# Mutating an antibody Fv against a Streptomyces acyl carrier protein

The target is an acyl carrier protein from Streptomyces, or possibly one domain of it, and the binder is an antibody Fv. Every structure and outcome here is computed, and none rests on an experiment.

Target sequence: MPAAEIEKVVVEEWCAILETPDHTPDDEFFALGGNSLMAVEFVAKVEQRLGFAFPFEALFVEGTLGSVIEACRSVGAEAS

Starting design: VH: EVQLQESGPSLVKPSQTLSLTCSVTGDSLTLGRWSWIRKFPGNKLEYMGYIEKSGKTNYHPSLKSRISITRDTSKNQHYLQLSSVTTEDTATYYCANSLLDYWGEGTLVTVSA VL: DIVLTQSPATLSVTPGDSVSLSCRASQSIILALHWYQQKSHESPRLLIKYAMLRESGIPSRFSGSGSGTDFTLSINSVETEDFGMYFCQQSRLLPYTFGGGTKLEIK

Predicted starting complex, target first:
Amino acid sequence: MPAAEIEKVVVEEWCAILETPDHTPDDEFFALGGNSLMAVEFVAKVEQRLGFAFPFEALFVEGTLGSVIEACRSVGAEAS
Amino acid sequence: EVQLQESGPSLVKPSQTLSLTCSVTGDSLTLGRWSWIRKFPGNKLEYMGYIEKSGKTNYHPSLKSRISITRDTSKNQHYLQLSSVTTEDTATYYCANSLLDYWGEGTLVTVSA
Amino acid sequence: DIVLTQSPATLSVTPGDSVSLSCRASQSIILALHWYQQKSHESPRLLIKYAMLRESGIPSRFSGSGSGTDFTLSINSVETEDFGMYFCQQSRLLPYTFGGGTKLEIK
Repeated sequence: MPAAEIEKVVVEEWCAILETPDHTPDDEFFALGGNSLMAVEFVAKVEQRLGFAFPFEALFVEGTLGSVIEACRSVGAEAS
Repeated sequence: EVQLQESGPSLVKPSQTLSLTCSVTGDSLTLGRWSWIRKFPGNKLEYMGYIEKSGKTNYHPSLKSRISITRDTSKNQHYLQLSSVTTEDTATYYCANSLLDYWGEGTLVTVSA
Repeated sequence: DIVLTQSPATLSVTPGDSVSLSCRASQSIILALHWYQQKSHESPRLLIKYAMLRESGIPSRFSGSGSGTDFTLSINSVETEDFGMYFCQQSRLLPYTFGGGTKLEIK
């Protein structure tokens, strides 16, 4: 799967779950009002669209949009 | 929908190599990792390892010296080999997708003299 | 390896009872805990993923809760088709590990 498609999927689901059109790589999911239920819903939707396991630590330990995109790209490269 | 089916011998002698095939139908090998799991008598489940589309593998540390997971993308098949088996390897063997939401039917392999 | 400890080993109940099954992890798995049902001669069936998300087609009487190291699967008003084995599984660290299971059986 192309890296640009992975980023598109992550950003779309991120913005949808957080209910915002704005995003930067430094945005933090939990600082922007995300909670645990929203987080697991976001993870599940990204997994459904991308077809590979979501890199859980990127969201729950690092927590930035940039870290999530980069981790998903890395997993997607190994899975393809 | 993805469907998985294990096949192979149901009886293997100690010290031999256990060899199983996972046949995948539907939207198969584009789904990333393909896993092998086994269930021992007494309902203990063990995740054995996976193979990715790239051919990269990851194995449970306790099996690393004896396990091989391979694939043939032209046949939509994944293969498990477990060498030097003992009676303790008697189990039902499952293949599953990367998210562990699609599982094969399982196949019982008995290791007995 | 992350050890998952399920308790109790067996729950004997009458249909209509409500039950809770426990799964405890040897270290934090955040929310990376999944619940499976396995009936005799069947493959495991995913019920709940990420501690709390019910899979499509799973009845609403099943729910999950918890985070960190302490997780619960709840079944409100057990039905006859619910008897069988229940396993938890963690996906935070490789190798993935399963709990020892809880057998839900008719009293």

Numbering runs sequentially along each chain. At the start, the light-chain loops cover a largely hydrophobic helical surface that includes the target's Leu37, Val40, Val43, Phe56 and Phe60. Light-chain Tyr50 hydrogen-bonds to target Glu47, and light-chain Arg92 forms a salt bridge with target Glu57. Heavy-chain Leu99 also meets Glu47, while CDR-H2 lies along the target's C-terminal end, from Glu78 to Ser80. This design is the first running best.

## 1. Light-chain positions 32, 50 and 53

This variant has leucine in place of Ala32, tryptophan in place of Tyr50 and glutamine in place of Leu53. Ala32 touches target Phe56, Tyr50 contacts Val40, Val43, Glu47 and Phe56, and Leu53 rests on Val40 and Glu41.

The modelled interaction gets much weaker, and no reliable pose emerges. Crowding near Phe56 or loss of the tyrosine's hydrogen bond could be responsible, but the mutations cannot be judged separately.

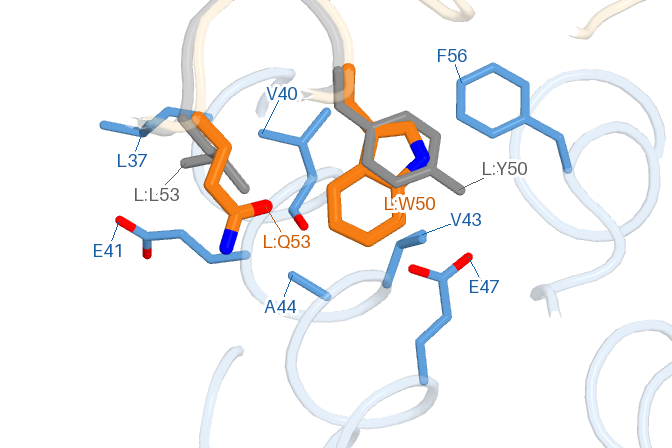
Light-chain Trp50 and Gln53 overlaid on the earlier pose near target Val40, Glu41, Glu47 and Phe56, with old side chains gray, new ones orange and target residues blue. Dashes in these pictures mark polar contacts in a single prediction; the text follows the consensus of the predictions, so the two can differ.

## 2. Heavy-chain position 32

Leucine goes in place of Gly32, which only grazes the target's Gly51 and Ala79.

The variant comes out ahead in the prediction and becomes the running best. Leu32 settles against target Gly51, Phe52 and Ala79, probably filling space that glycine leaves empty. Nearby, heavy-chain Ser54 gains a backbone-to-backbone hydrogen bond with Ala79, and heavy-chain Glu52 stops leaning on Glu78.

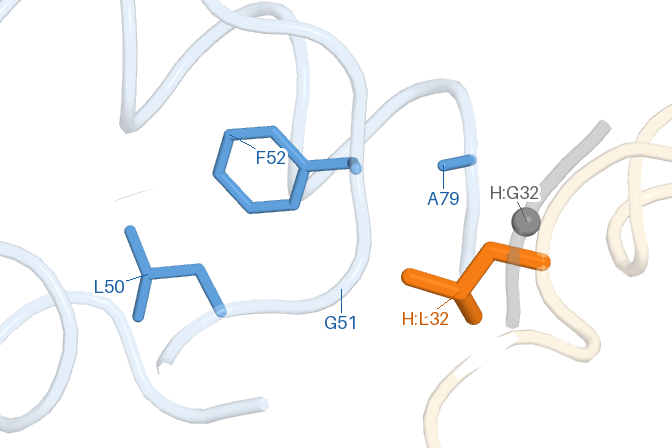
Leucine in place of heavy-chain Gly32, with target Gly51, Phe52 and Ala79.

## 3. Light-chain position 53

The mutation is valine in place of Leu53, whose side chain lies over target Val40 and Glu41.

It is predicted to diminish binding sharply, leaving the binder without a dependable placement. Valine is hydrophobic too, but it is shorter and branches next to the backbone, so leucine's particular shape may matter on this helix.

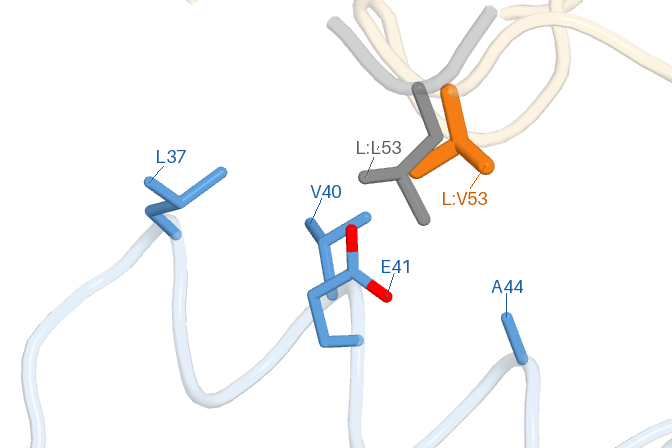
Valine in place of light-chain Leu53, with target Leu37, Val40, Glu41 and Ala44.

## 4. Heavy-chain position 53

Here histidine stands in place of Lys53, which in the running best only brushes target Ala79.

Predicted binding is essentially unchanged, so Lys53 stays. His53 hydrogen-bonds to Ala79 backbone to backbone, a contact that needs no particular side chain.

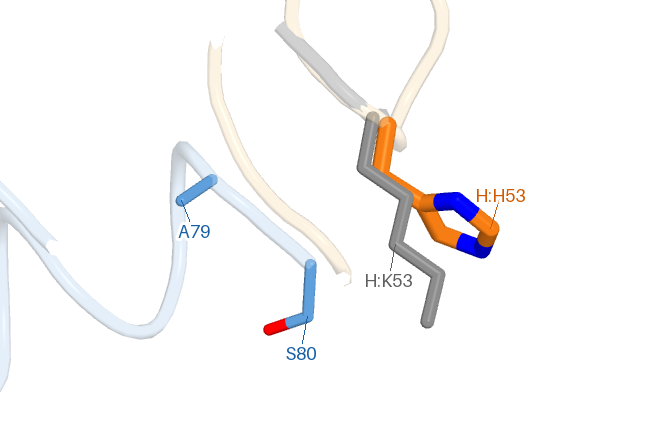
Histidine in place of heavy-chain Lys53, with target Ala79 and Ser80.

## 5. Heavy-chain position 54 and light-chain positions 31 and 53

The variant combines aspartate in place of heavy-chain Ser54, glycine in place of light-chain Leu31 and tyrosine in place of light-chain Leu53. Ser54 hydrogen-bonds to the target backbone at Glu78 and Ala79, Leu31 touches Val40, Phe56 and Phe60, and Leu53 touches Val40 and Glu41.

It is predicted to bind far worse, and its pose is uncertain. Glycine removes a hydrophobic side chain, aspartate brings negative charge toward Glu78, and tyrosine adds bulk. Any of these could contribute.

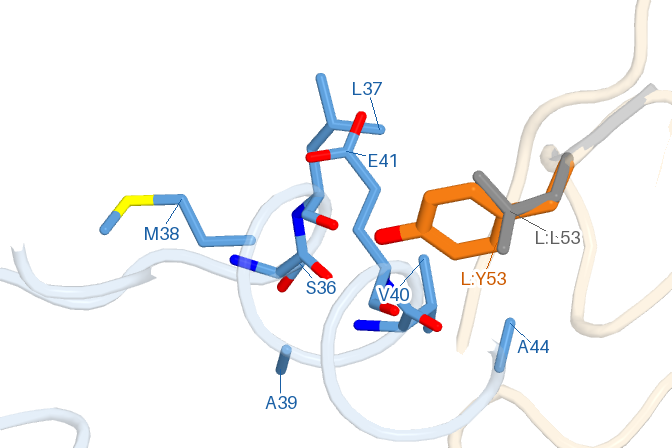
Tyrosine in place of light-chain Leu53, overlaid on the earlier pose near target Leu37, Val40 and Glu41.

## 6. Light-chain position 30

Threonine is tried in place of Ile30, which sits against the rings of target Phe56 and Phe60.

The variant falls far behind in the prediction, with no trustworthy pose. Threonine keeps isoleucine's branching but is smaller and carries a hydroxyl, which suggests that these rings need a fully nonpolar partner.

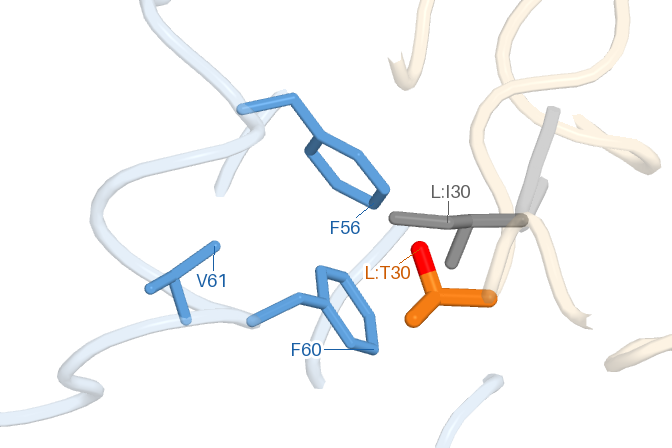
Threonine in place of light-chain Ile30, with target Phe56, Phe60 and Val61.

## 7. Light-chain position 50

This variant carries phenylalanine in place of Tyr50, which contacts target Val40, Val43 and Phe56 and hydrogen-bonds to Glu47.

The modelled interaction becomes much weaker, and the binder cannot be positioned with confidence. Only a hydroxyl has been removed, so its bond to Glu47 is the likely loss. The tryptophan in variant 1 lacks that hydroxyl too.

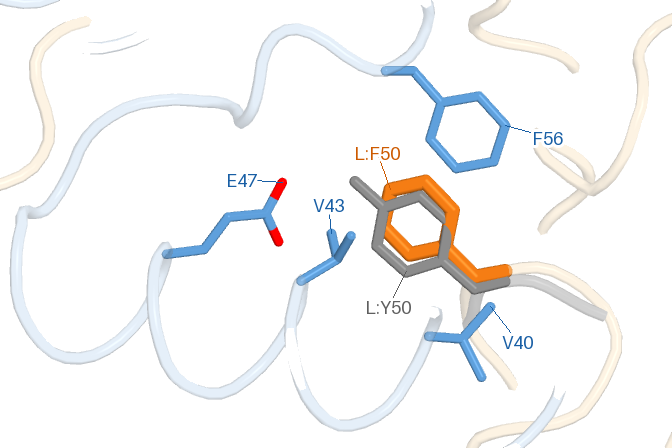
Phenylalanine in place of light-chain Tyr50, overlaid on the earlier pose near target Val40, Val43, Glu47 and Phe56.

## 8. Heavy-chain position 53

Tyrosine goes in place of Lys53, a residue in only slight contact with target Ala79.

The prediction comes out about level, and the running best is kept. Tyr53 makes the same backbone hydrogen bond to Ala79 as histidine does, while heavy-chain Leu32 slips off target Gly51. The side chain at position 53 appears to matter little.

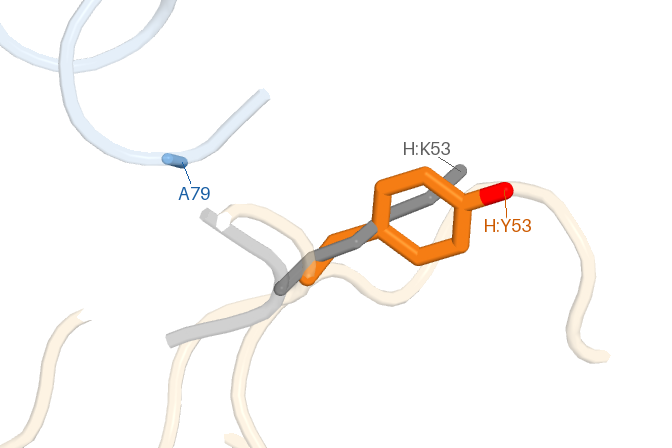
Tyrosine in place of heavy-chain Lys53, with target Ala79.

## 9. Heavy-chain position 52 and light-chain positions 32 and 53

The mutations are lysine in place of heavy-chain Glu52, threonine in place of light-chain Ala32 and tyrosine in place of light-chain Leu53. Glu52 touches target Ala79 and hydrogen-bonds to its backbone, Ala32 meets Phe56, and Leu53 covers Val40 and Glu41.

Together they are predicted to diminish binding greatly, and no convincing pose is found. Lysine might seem a good match for nearby target Glu78, but the accompanying light-chain changes could mask any benefit.

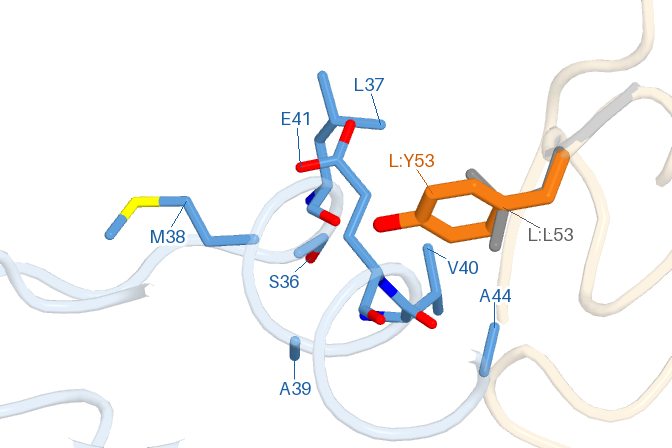
Tyrosine in place of light-chain Leu53, laid onto the earlier pose beside target Val40, Glu41 and Ala44.

## 10. Light-chain position 52

Leucine is put in place of Met52, which rests on target Leu37 and Val40.

This is predicted to boost binding, and the variant becomes the running best. Leu52 keeps those contacts and also reaches target Ser36. Its branched, less flexible side chain may fit the start of this helix more snugly.

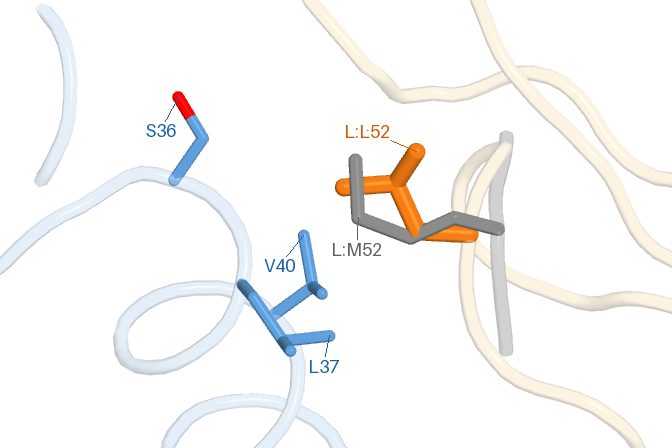
Leucine in place of light-chain Met52, with target Ser36, Leu37 and Val40.

## 11. Heavy-chain position 52

The variant has tryptophan in place of Glu52, which touches target Ala79, hydrogen-bonds to its backbone and lies near the like charge of Glu78.

It comes out behind in the prediction and is set aside. Trp52 contacts target Phe52, Val75 and Ala79, but the hydrogen bond is gone, as is a salt bridge between heavy-chain Lys56 and Glu78. The large ring seems to cost more in polar contacts than it gains by removing the repulsion.

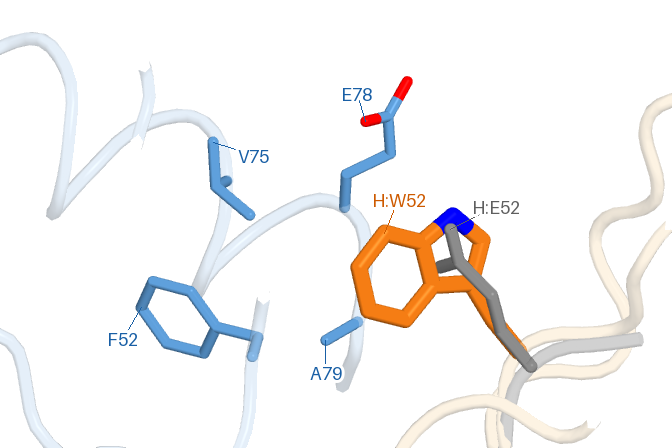
Tryptophan in place of heavy-chain Glu52, with target Phe52, Val75, Glu78 and Ala79.

## 12. Heavy-chain positions 52 and 99 and light-chain position 92

This variant brings tyrosine in place of heavy-chain Glu52, phenylalanine in place of heavy-chain Leu99 and leucine in place of light-chain Arg92. Glu52 sits against target Ala79 near Glu78, Leu99 touches Glu47 and Ala53, and Arg92 pairs with Glu57.

The modelled interaction gets stronger, and all three mutations enter the running best. Tyr52 lies against Glu78 and Ala79 without a charge clash, Phe99 spans target Glu47, Gly51 and Phe52, and Leu92 trades the salt bridge for contact with Phe56. Heavy-chain Leu32 also gains a backbone hydrogen bond to Gly51. Better packing and relieved repulsion are plausible causes, though no single mutation can be credited.

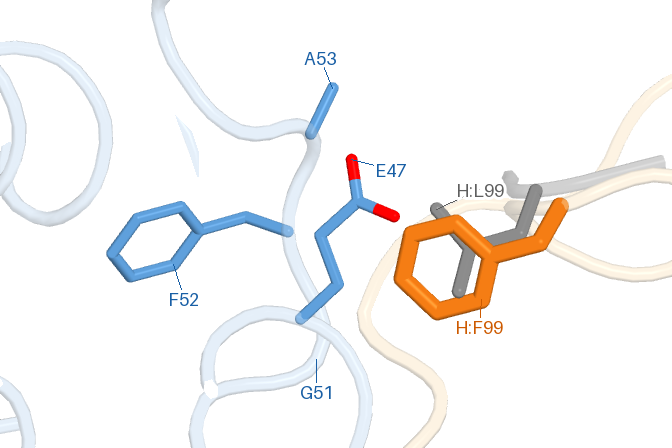
Phenylalanine in place of heavy-chain Leu99, with target Glu47, Gly51, Phe52 and Ala53.

## 13. Heavy-chain position 52

Tryptophan now goes in place of Tyr52, which contacts target Glu78 and Ala79.

The variant is predicted to bind worse, so tyrosine stays. Trp52 keeps Ala79 but exchanges Glu78 for target Phe52. Backbone-to-backbone hydrogen bonds disappear between heavy-chain Leu32 and Gly51 and between heavy-chain Ser54 and Ala79. As in variant 11, tryptophan's bulk appears to disturb its neighbours.

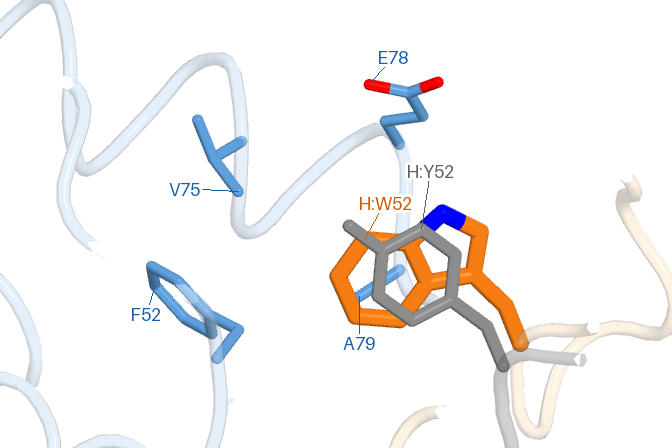
Tryptophan in place of heavy-chain Tyr52, with target Phe52, Val75, Glu78 and Ala79.

## 14. Heavy-chain positions 32, 54 and 98

Here are glutamine in place of Leu32, phenylalanine in place of Ser54 and proline in place of Ser98. Leu32 contacts target Gly51, Phe52 and Ala79, Ser54 hydrogen-bonds to the backbone of Glu78 and Ala79 and touches Ser80, and Ser98 skims Gly51.

The combination lands far behind in the prediction. Gln32 touches only Gly51, while Phe54 and Pro98 make no lasting contact. Heavy-chain Phe99 also loses target Phe52, and light-chain Leu52 loses Leu37. The losses probably add up, with each mutation's share unknown.

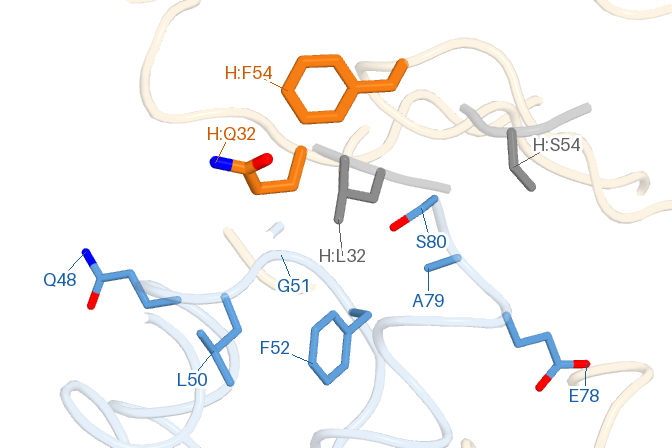
Glutamine in place of heavy-chain Leu32 and phenylalanine in place of heavy-chain Ser54, with target Gly51, Phe52, Glu78, Ala79 and Ser80.

## 15. Heavy-chain position 54

The mutation is tryptophan in place of Ser54, which hydrogen-bonds to the target backbone at Glu78 and Ala79 and touches Ser80.

Modelled binding gets much weaker. Trp54 contacts Ala79 and Ser80 and keeps a hydrogen bond to Ala79, while heavy-chain Lys56 takes over the one to Glu78. However, heavy-chain Leu32 loses its Gly51 hydrogen bond and its Ala79 contact, and heavy-chain Tyr52 leaves Glu78. A small, neutral serine probably lets this loop sit close to the target.

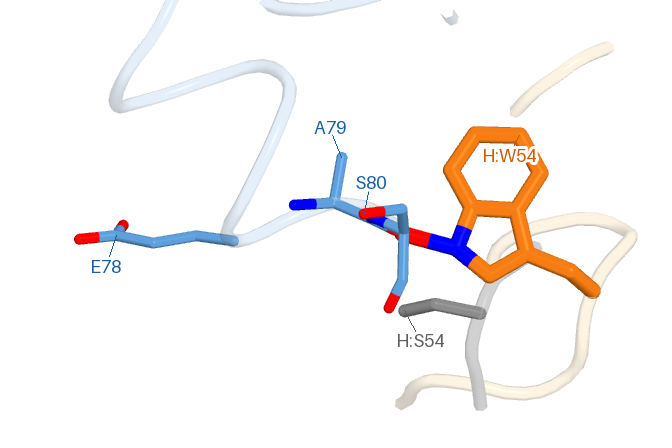
Tryptophan in place of heavy-chain Ser54, with target Glu78, Ala79 and Ser80.

## 16. Heavy-chain positions 31 and 32 and light-chain position 53

The variant has isoleucine in place of heavy-chain Leu31, phenylalanine in place of heavy-chain Leu32 and isoleucine in place of light-chain Leu53. Leu31 hardly reaches target Gly51, Leu32 fits against Gly51, Phe52 and Ala79, and Leu53 lies on Val40 and Glu41.

It is predicted to bind much worse. Ile31 has no stable contact, and Phe32 keeps Gly51 and Phe52 but loses Ala79 and the backbone hydrogen bond. Heavy-chain Ser54 loses its backbone-to-backbone bond with Ala79. Phenylalanine may be too large here, though it is not tested alone. Ile53 retains leucine's partners, so the contacts reveal nothing about its role.

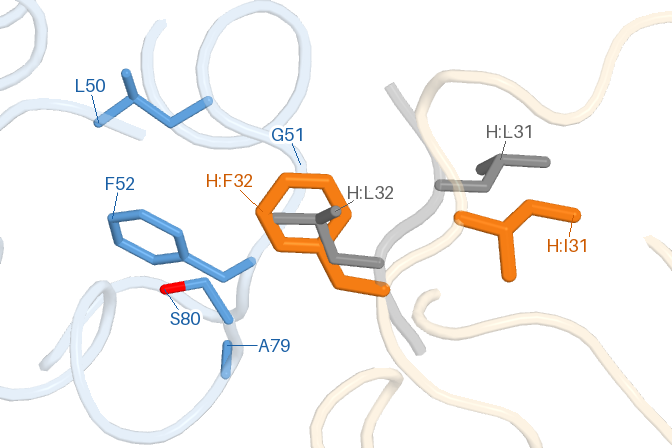
Phenylalanine in place of heavy-chain Leu32 and isoleucine in place of heavy-chain Leu31, with target Gly51, Phe52 and Ala79.

## The resulting design

The best design overall is variant 12, which comes out far ahead of the start in the prediction and has a confidently modelled interface. Its mutated residues are heavy-chain Leu32, Tyr52 and Phe99 and light-chain Leu52 and Leu92.

Final design: VH: EVQLQESGPSLVKPSQTLSLTCSVTGDSLTLLRWSWIRKFPGNKLEYMGYIYKSGKTNYHPSLKSRISITRDTSKNQHYLQLSSVTTEDTATYYCANSFLDYWGEGTLVTVSA VL: DIVLTQSPATLSVTPGDSVSLSCRASQSIILALHWYQQKSHESPRLLIKYALLRESGIPSRFSGSGSGTDFTLSINSVETEDFGMYFCQQSLLLPYTFGGGTKLEIK

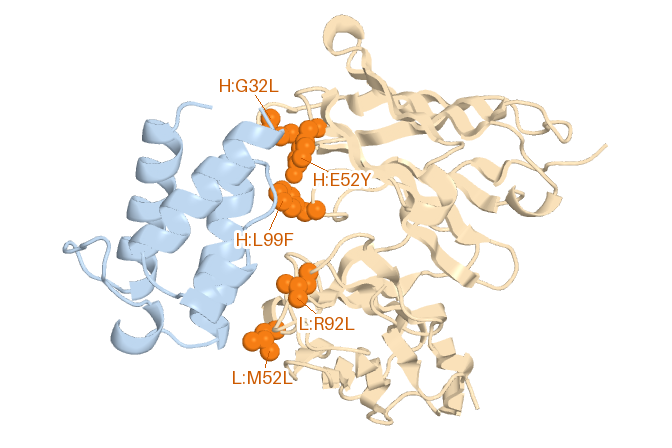
The whole final complex, with the target pale blue, the binder pale orange and side chains that differ from the start shown as orange spheres.

## What this target wants from a binder

On the helical surface around target Leu37, Val40, Phe56 and Phe60, the predictions favor nonpolar light-chain residues: Ile30, Leu52 and Leu53, with Leu31 and Ala32 supported less directly. They also favor light-chain Tyr50, whose hydroxyl can pair with target Glu47.

Around target Gly51, Phe52 and the C-terminal end, they favor leucine at heavy-chain 32 and serine at heavy-chain 54, both of which hydrogen-bond to the target backbone. Heavy-chain Tyr52 and Phe99 and light-chain Leu92 are favored as a set, while heavy-chain 53 accepts lysine, histidine or tyrosine.

The predictions argue against tryptophan at heavy-chain 52 or 54, and against even mild-looking light-chain changes: threonine at 30, phenylalanine at 50 or valine at 53.